# Notebook: a nanobody against a Thermococci restriction endonuclease

The target was a restriction endonuclease from Thermococci, possibly a single domain of it; enzymes of this class cut DNA. The binder was a nanobody. Residues are numbered sequentially along each chain shown.

Target sequence: MASRSTMVYKALDLGPSLYKPFFDYMHRELKSAENRMLFSRVIEKLFPQQFKMSDVDSVLFKIERNKFGNVIDEKPIAFFELKRKSWRVAERAWANGEIEVNGKQFMRLRRLAKMFNVPYYYFMQVGNYFVVFNVLSVDPSFEVRHENDARDLYAVIPKEEVIVARSVEDLRTDLRILLEKGGL

Starting binder sequence: DVQLVESGGGLVQPGGSLRLSCAASGRTFDRYIMGWFRQAPGKEREFVVAIGLLGKTYDAVSLEGRFTISRDNAKNTVYLQINSLRPEDTAVYYCASIFVLNKKNIRDPSEYDYWGQGTLVTVSS

Predicted structure:
């Protein structure tokens, strides 16, 4: 950890003879989820309070083919966010008929969905359950919670507005319905 | 994918009550928001009431709570209880559904994917 932080710091203060090793390092390291997190922290550390890095976990494209079977177009038709939460973390909201997600992230996903005019499906595994919602189809309330001088924003979504799948087979069925409405 | 069939319409006297049913066929009824709309002769289809997956209801304010929706997921059926019937309630009543992940405005009939054929309620005056 400390050697990686030191290396990144020195790489950002490099002369020409060190550019290639820095970019080789970044290329190799960005392939892993751990190093994508390190890259994000470097960006946020270099430019405090100016930028936030966020991922899109998956994009679904609809493929158009000509009569010979060749792909002639690919159009994005949906985005996906994939989460896993332990039952311990989710239990309190669940008992109140609610789902809680990070509020700032939710707002970013909704903004992206609106900009591209496509649904953004949030898939969350909670214990043995799968929770699915479209960020454009829910009407959350937002809660600010203060812990140790930090403000954390939460988006609170009623279970009325989400799908709760109780098994992988239920989830498969729900996905089929979702994709059938996507113009199949 | 979902077929909706309304029943229970008929002729009633003012002040009476009527219970409409909407039987759904197809899979995953418990994933759909269910709504009731009505259309009087010469008028546009209007929102009456809707019910979410877990029983939350959404009412048209102008109907003053005379319309009560319920659902029975075990029977794939939604019900509309109409009380204190008035002549202006005469209309064809439609059951409609929308997949919960497609919801945007539950009061807008253009947002609903599946519709029944309707059942006529006539309130004699």
């Amino acid at each position: 950890m400390a050697s990686r932080s030191t290396m990144v710091y020195k790489a950002l203060d490099l002369g020409p003879s060190l550019y290639k090793p820095f970019f080789d390092y970044m290329h190799r390291e960005l392939k892993s989820a751990e190093n994508r997190m390190l890259f994000s922290r470097v960006i946020e550390k270099l430019f405090p309070q100016q930028f936030k890095m966020s991922d899109v976990d998956s994009v679904l494209f609809k493929i158009e083919r000509n009569k010979f079977g060749n792909v002639i177009d690919e159009k994005p038709i949906a985005f996906f966010e994939l989460k896993r939460k332990s039952w311990r973390v989710a239990e309190r909201a669940w008992a109140n008929g609610e789902i809680e997600v990070n509020g700032k992230q939710f707002m970013r996903l909704r903004r992206l969905a609106k900009m591209f005019n496509v649904p953004y499906y949030y898939f969350m595994q909670v214990g043995n359950y799968f929770v699915v919602f479209n960020v454009l189809s829910v009407d959350p309330s937002f809660e600010v919670r203060h812990e140790n001088d930090a403000r954390d924003l939460y988006a609170v979504i009623p279970k009325e507005e989400v799908i709760v799948a109780r098994s992988v087979e239920d989830l498969r069925t729900d996905l089929r319905i979702l994709l059938e409405k996507g113009g199949l | 994918d979902v077929q909706l069939v309304e029943s229970g319409g008929g002729l009633v006297q003012p002040g009476g009550s009527l219970r409409l049913s909407c039987a759904a066929s197809g899979r995953t009824f418990d994933r759909y928001i269910m709504g009731w709309f009505r259309q009087a002769p010469g008028k546009e289809r209007e929102f009456v009431v809707a019910i979410g997956l877990l029983g939350k209801t959404y009412d048209a304010v102008s109907l003053e709570g005379r319309f009560t929706i319920s659902r029975d997921n075990a029977k794939n059926t939604v019900y509309l209880q109409i009380n204190s019937l008035r002549p202006e309630d005469t209309a064809v009543y439609y059951c409609a559904s929308i997949f919960v992940l497609n919801k945007k405005n539950i009061r807008d009939p253009s947002e609903y994917d599946y519709w029944g054929q309707g059942t006529l309620v006539t309130v004699s005056s």

Nothing here was made or tested in a laboratory: structures and binding effects alike are computed predictions.

The site combined a greasy patch (target Tyr121, Val132, Phe133, Ile163, Ile177, Leu178) with charged helix residues (target Glu160, Glu161, Asp174, Lys181). In the starting model, the binder's CDR3 covered the patch through Phe99, Val100 and Leu101. Its CDR2 backbone, from Leu53 to Lys56, hydrogen-bonded to target Glu160, and CDR1 Arg31 formed a salt bridge with target Asp174. In each step, replacements were made in the template, the best design so far, which at first was the starting design.

## 1. Positions 28 and 31

If aspartate in place of Thr28 and tryptophan in place of Arg31 are made together, binding to the target is likely to be much poorer. The template stayed as it was. Thr28 had packed on target Ile177, and Arg31 had paired with target Asp174. The variant gave no reliably placed complex, so its contacts cannot be read. One likely factor is that tryptophan has no charge to offer Asp174.

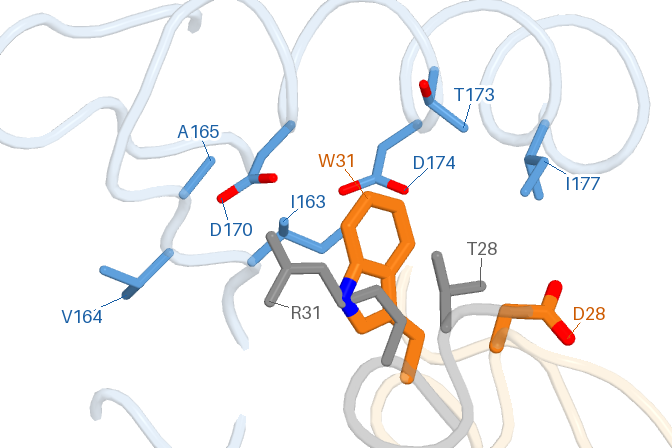
Tryptophan in place of Arg31 and aspartate in place of Thr28 (old side chains gray, new orange), near target Asp174 and Ile177 (blue). Only one of the repeated predictions is pictured each time, with dashes for its possible hydrogen bonds; some don't hold up in repeat predictions, and the text doesn't count them.

## 2. Positions 53 and 56

Applied to this binder, lysine in place of Leu53 with arginine in place of Lys56 was predicted to be neutral for binding the target. The template was kept. Both backbone hydrogen bonds to target Glu160 survived. Lys53 also reached the backbone of target Lys159 and Val162, and Arg56 gained a salt bridge with target Glu161. The contacts do not show why these additions brought no net gain.

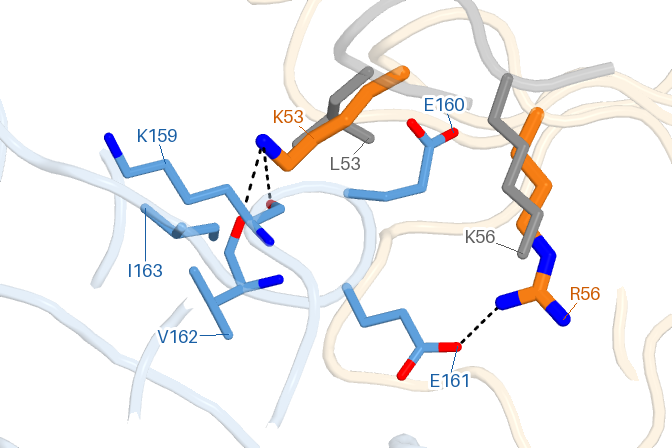
Lysine in place of Leu53 and arginine in place of Lys56, near target Lys159, Glu160, Glu161 and Val162.

## 3. Positions 32, 99 and 100

When tryptophan in place of Tyr32, threonine in place of Phe99 and tyrosine in place of Val100 were modeled together, the complex with the target was predicted to be strongly destabilized. The template did not change. Phe99 had packed on target Ile163, Ile177 and Leu178, and Val100 on Glu161 and Ile163; Tyr32 had only grazed Ile177. The variant's pose was too uncertain to interpret. Small, polar threonine probably suits that greasy patch less well than phenylalanine.

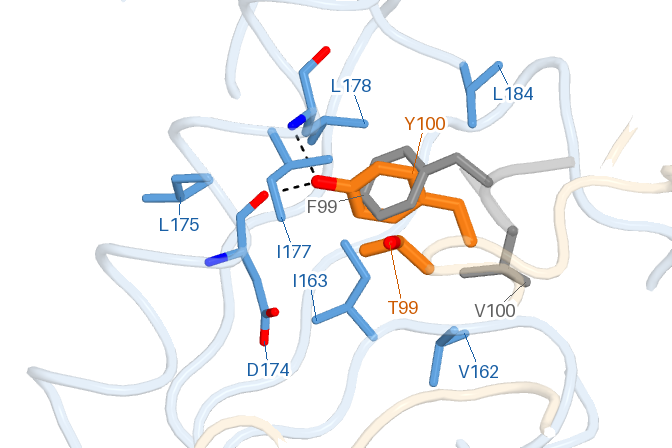
Tyrosine in place of Val100 and threonine in place of Phe99, near target Ile163, Ile177 and Leu178.

## 4. Positions 100 and 104

The variant with isoleucine in place of Val100 and arginine in place of Lys104 was predicted to bind the target better, and it became the template. Ile100 kept the packing on target Glu161 and Ile163 and added Val162. Arg104 packed on target Leu136, where Lys104 had held no lasting contact. Gly55 lost its backbone hydrogen bond to Glu160. The larger greasy side chain at 100 may have helped, but the two replacements were not separated.

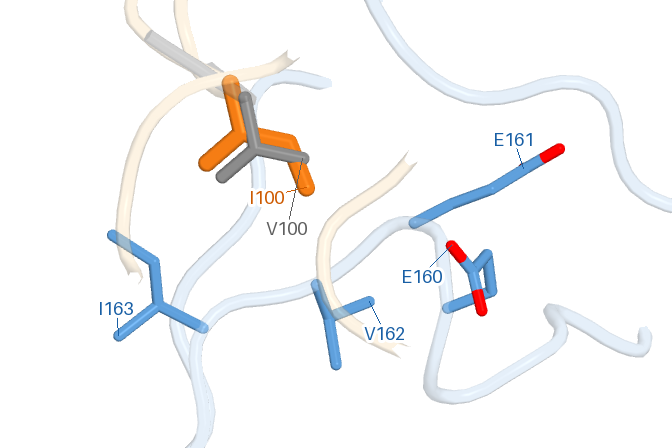
Isoleucine in place of Val100, near target Glu161, Val162 and Ile163.

## 5. Positions 53 and 102

If lysine in place of Leu53 and tyrosine in place of Asn102 are made, binding to the target is likely to be much poorer. The step 4 template stood. Asn102 had only brushed target Tyr121, Ser137 and Lys181, and the new complex could not be placed reliably. Lys53 had been tolerated alongside Arg56 in step 2, so the bulk of Tyr102 is the likelier problem, though this was not isolated.

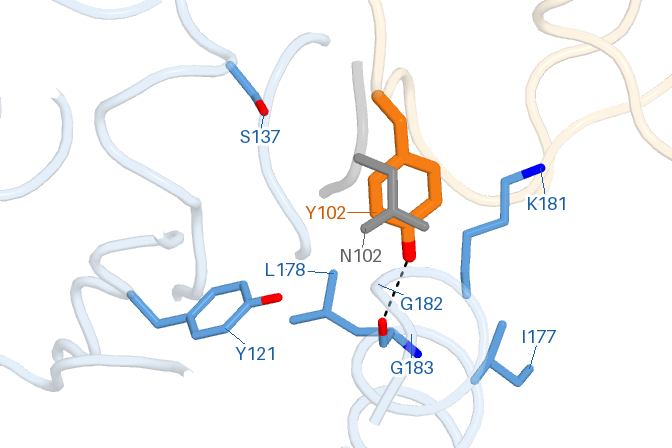
Tyrosine in place of Asn102, near target Tyr121, Ser137 and Lys181.

## 6. Positions 53 and 55

Applied to this binder, tyrosine in place of both Leu53 and Gly55 was predicted to be strongly detrimental to binding the target. The template was retained. Backbone hydrogen bonds to target Glu160 disappeared at 53, 54 and 56. Tyr53 only grazed target Val162 and Val164, and Tyr55 found no lasting partner. Lys56 did gain a salt bridge with Glu161. Two bulky rings probably kept the loop from sitting as closely on Glu160.

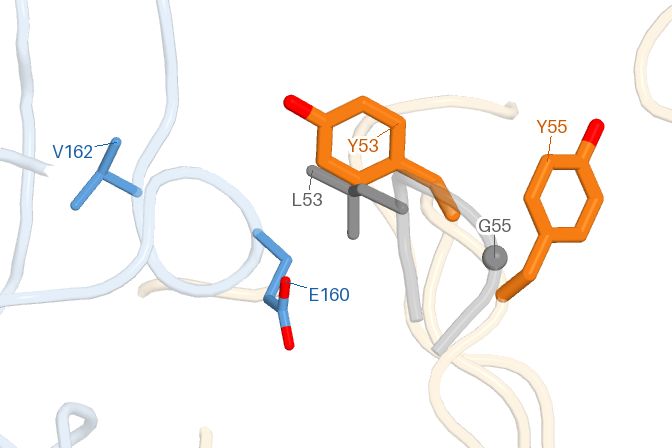
Tyrosine in place of Leu53 and of Gly55, near target Glu160 and Val162.

## 7. Positions 101, 102 and 104

When valine in place of Leu101, aspartate in place of Asn102 and phenylalanine in place of Arg104 were modeled together, the complex with the target was predicted to be strongly destabilized. The template remained. Val101 kept its backbone hydrogen bonds to target Asn134 and Ser137 but lost packing on Val132 while gaining it on Leu178. Asp102 formed a salt bridge with target Lys181, whereas Phe104 merely grazed Leu136. These modest changes do not fully explain so large a drop.

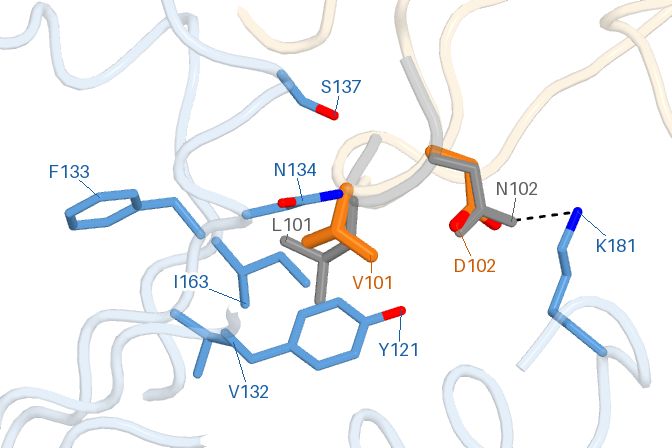
Valine in place of Leu101 and aspartate in place of Asn102, near target Val132, Phe133, Asn134 and Lys181.

## 8. Positions 54, 100 and 103

The variant with alanine in place of Leu54, leucine in place of Ile100 and arginine in place of Lys103 was predicted to bind the target much worse, so the template was unchanged. Ala54 lost packing on target Lys159 and the backbone hydrogen bond to Glu160. Leu100 kept the contacts of Ile100, and Arg103 added a salt bridge with target Asp139. Elsewhere, Asp113 lost its salt bridge with target Lys181. Alanine's smaller size plausibly contributed.

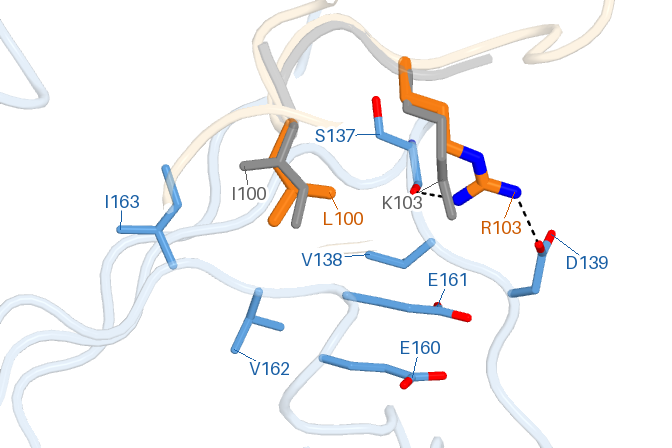
Leucine in place of Ile100 and arginine in place of Lys103, near target Ser137, Asp139, Glu161 and Ile163.

## 9. Positions 56, 99 and 106

If arginine in place of Lys56, tryptophan in place of Phe99 and valine in place of Ile106 are made, binding to the target is likely to be better. This variant became the template. Arg56 kept its backbone hydrogen bond to target Glu160 and added a salt bridge with Glu161. Trp99 held target Ile177 and Leu178 and reached Lys181, giving up Ile163. Position 106 touched nothing steadily before or after. Tryptophan's broad aromatic surface may suit this patch, but no single replacement can be credited.

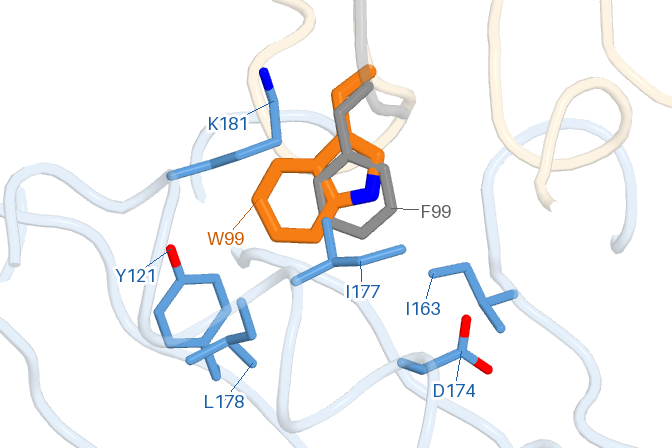
Tryptophan in place of Phe99, near target Ile163, Ile177, Leu178 and Lys181.

## 10. Positions 53, 104 and 114

Applied to this binder, tyrosine in place of Leu53, phenylalanine in place of Arg104 and threonine in place of Tyr114 were together predicted to be strongly detrimental to binding the target. The step 9 template stayed. Backbone hydrogen bonds to target Glu160 vanished at 53 and 54. Phe104 still packed on target Leu136 and added Leu184, while Thr114 lost a faint touch on Lys181. The weakened CDR2 anchor is one plausible cause.

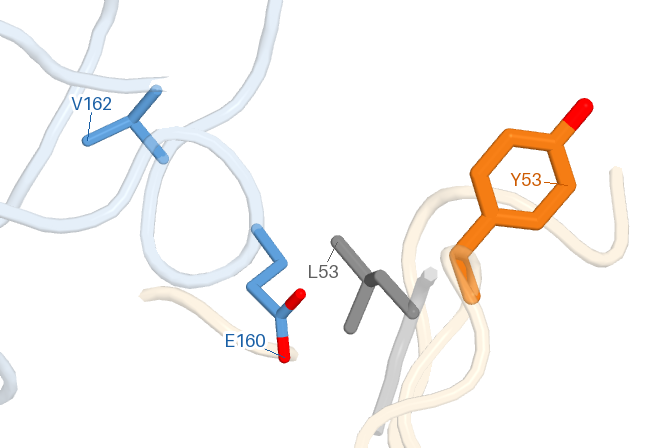
Tyrosine in place of Leu53, near target Glu160 and Val162.

## 11. Positions 53, 99 and 113

When tyrosine in place of Leu53, arginine in place of Trp99 and serine in place of Asp113 were modeled together, the complex with the target was predicted to be strongly destabilized. The template held. Tyr53 lost the backbone hydrogen bond to target Glu160, Arg99 kept packing only on Ile177, and Ser113 lost the salt bridge with Lys181. Uncharged serine cannot replace that salt bridge, though the shares of the three changes are unknown.

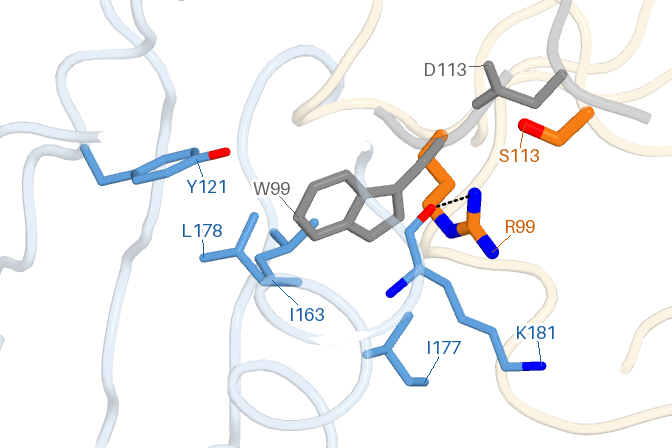
Arginine in place of Trp99 and serine in place of Asp113, near target Ile177, Leu178 and Lys181.

## 12. Positions 31, 55 and 104

The variant with serine in place of Arg31, arginine in place of Gly55 and lysine in place of Arg104 was predicted to bind the target much worse, and the template was kept. Ser31 still packed on target Ile163 but had only a hydrogen bond to Asp174 in place of the salt bridge. Arg55 gained a backbone hydrogen bond to Glu160, while Leu53 lost its own. Lys104 lost the packing on Leu136. Losing the charge at 31 probably mattered.

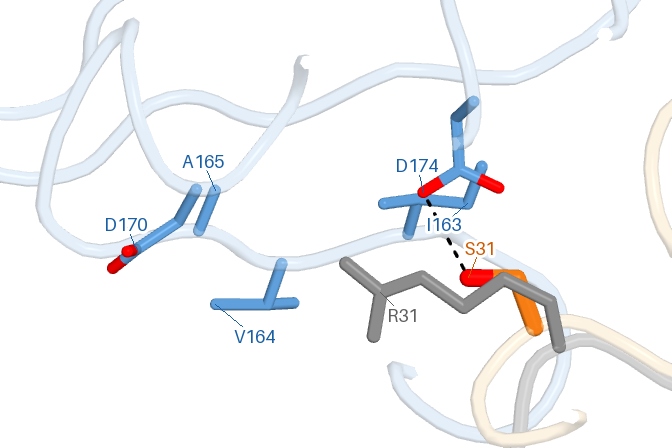
Serine in place of Arg31, near target Ile163, Asp170 and Asp174.

## 13. Positions 54 and 101

If tyrosine in place of Leu54 and asparagine in place of Leu101 are made, binding to the target is likely to be much poorer. The template did not move. Tyr54 lost packing on target Lys159 and the backbone hydrogen bond to Glu160. Asn101 kept its backbone hydrogen bonds to Asn134 and Ser137 but lost packing on Val132 and Ile163. Polar asparagine is probably a poor match for that greasy pocket.

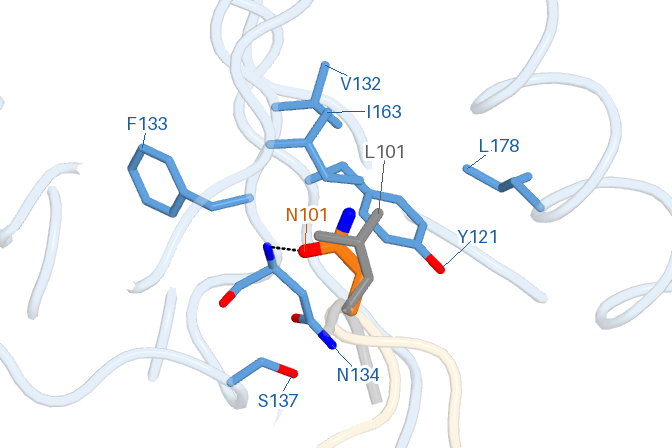
Asparagine in place of Leu101, near target Tyr121, Val132, Phe133 and Ile163.

## 14. Positions 101 and 114

Applied to this binder, isoleucine in place of Leu101 with arginine in place of Tyr114 was predicted to be strongly detrimental to binding the target. The template remained in place. Ile101 reproduced the packing and backbone hydrogen bonds of Leu101, so its contacts show no fault. Arg114, however, lay close to target Lys181, where Tyr114 had made only a light touch. Repulsion between like charges may have contributed.

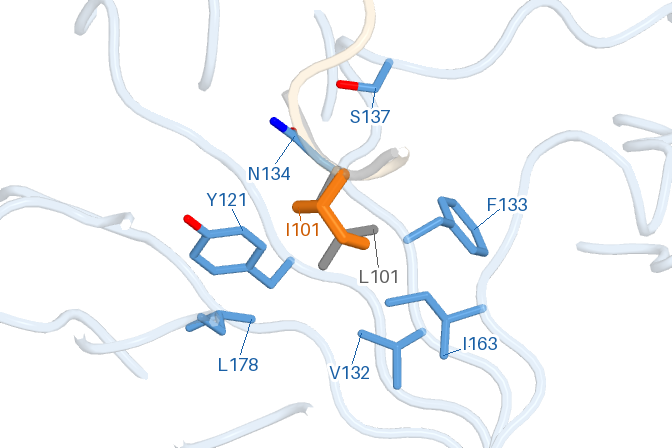
Isoleucine in place of Leu101, near target Tyr121, Val132, Phe133 and Ile163.

## 15. Positions 31, 102 and 114

When glutamate in place of Arg31, aspartate in place of Asn102 and leucine in place of Tyr114 were modeled together, the complex with the target was predicted to be strongly destabilized. The template was unchanged. The pose was not reliable enough to read new contacts. Arg31 had been paired with target Asp174, and glutamate reverses that charge, so repulsion is a reasonable suspicion.

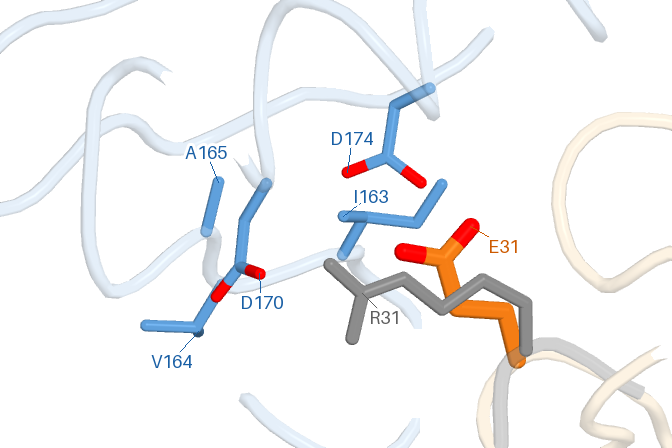
Glutamate in place of Arg31, laid onto the earlier design's pose, near target Ile163, Asp170 and Asp174.

## 16. Positions 98 and 114

The variant with leucine in place of Ile98 and asparagine in place of Tyr114 was predicted to bind the target better, and it became the template. Position 98 had no lasting target contact before or after, and Asn114 touched target Lys181 as lightly as Tyr114 had. Lys103 even lost its salt bridge with target Glu161. The contacts therefore do not explain the gain.

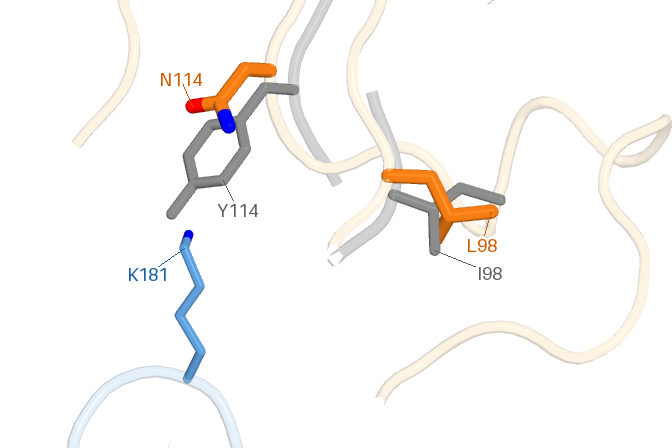
Asparagine in place of Tyr114 and leucine in place of Ile98, near target Lys181.

## 17. Positions 30 and 55

If isoleucine in place of Asp30 and serine in place of Gly55 are made, binding to the target is likely to be poorer. The step 16 template stayed. Position 30 lacked a steady target contact in both models, and Ser55 preserved the backbone hydrogen bond to target Glu160. The listed contacts give no reason for the loss.

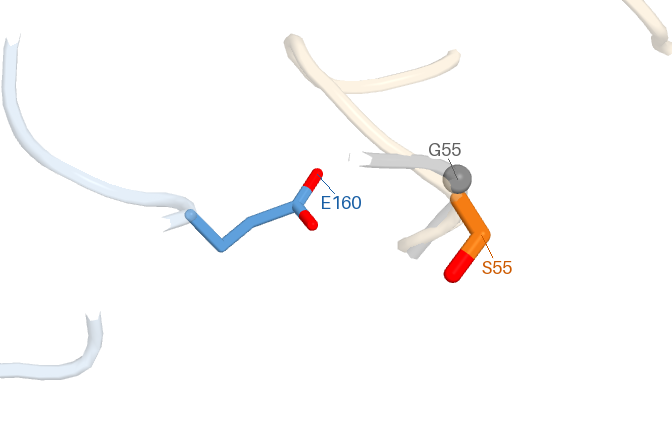
Serine in place of Gly55, near target Glu160.

## The resulting design

The best design was the step 16 template, which combined the replacements from steps 4, 9 and 16. It was predicted to bind far better than the starting design, with a confidently modeled interface.

Final binder sequence: DVQLVESGGGLVQPGGSLRLSCAASGRTFDRYIMGWFRQAPGKEREFVVAIGLLGRTYDAVSLEGRFTISRDNAKNTVYLQINSLRPEDTAVYYCASLWILNKRNVRDPSEYDNWGQGTLVTVSS

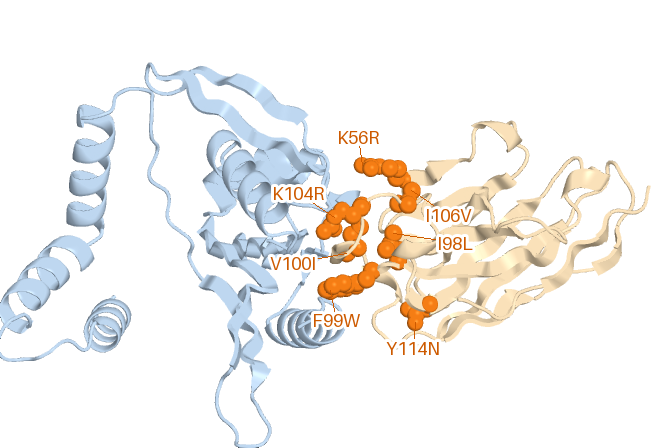
The whole final complex, with the target pale blue, the binder pale orange, and side chains that differ from the start shown as orange spheres.

## What this target wants from a binder

The predictions favor a greasy CDR3 center. Leucine at 101 sits among target Tyr121, Val132, Phe133 and Ile163; valine, asparagine and isoleucine there all appeared in much poorer variants, though always with other changes. Isoleucine at 100 and a broad aromatic at 99, tryptophan in the best design, cover the neighboring surface. Threonine or arginine at 99 came with large predicted losses.

Around this center, charges should match. The predictions favor arginine at 31 facing target Asp174, aspartate at 113 facing Lys181, and arginine at 56 facing Glu161, although arginine at 56 was part of a neutral pair as well as a better variant. Arginine at 104 is favored for packing on target Leu136. Position 114 is best served by asparagine among those tried, for reasons the contacts leave open.

CDR2 should stay close enough for its backbone to hydrogen-bond to target Glu160. That favors leucine at 53 and 54 and glycine at 55. Tyrosine at 53 lost its hydrogen bond each time it was tried, while lysine there gave mixed results. The main things to avoid are bulk in this loop, polar side chains in the greasy center, and charges that repel Asp174 or Lys181. Because most replacements were tested in company, these remain predicted preferences rather than isolated effects.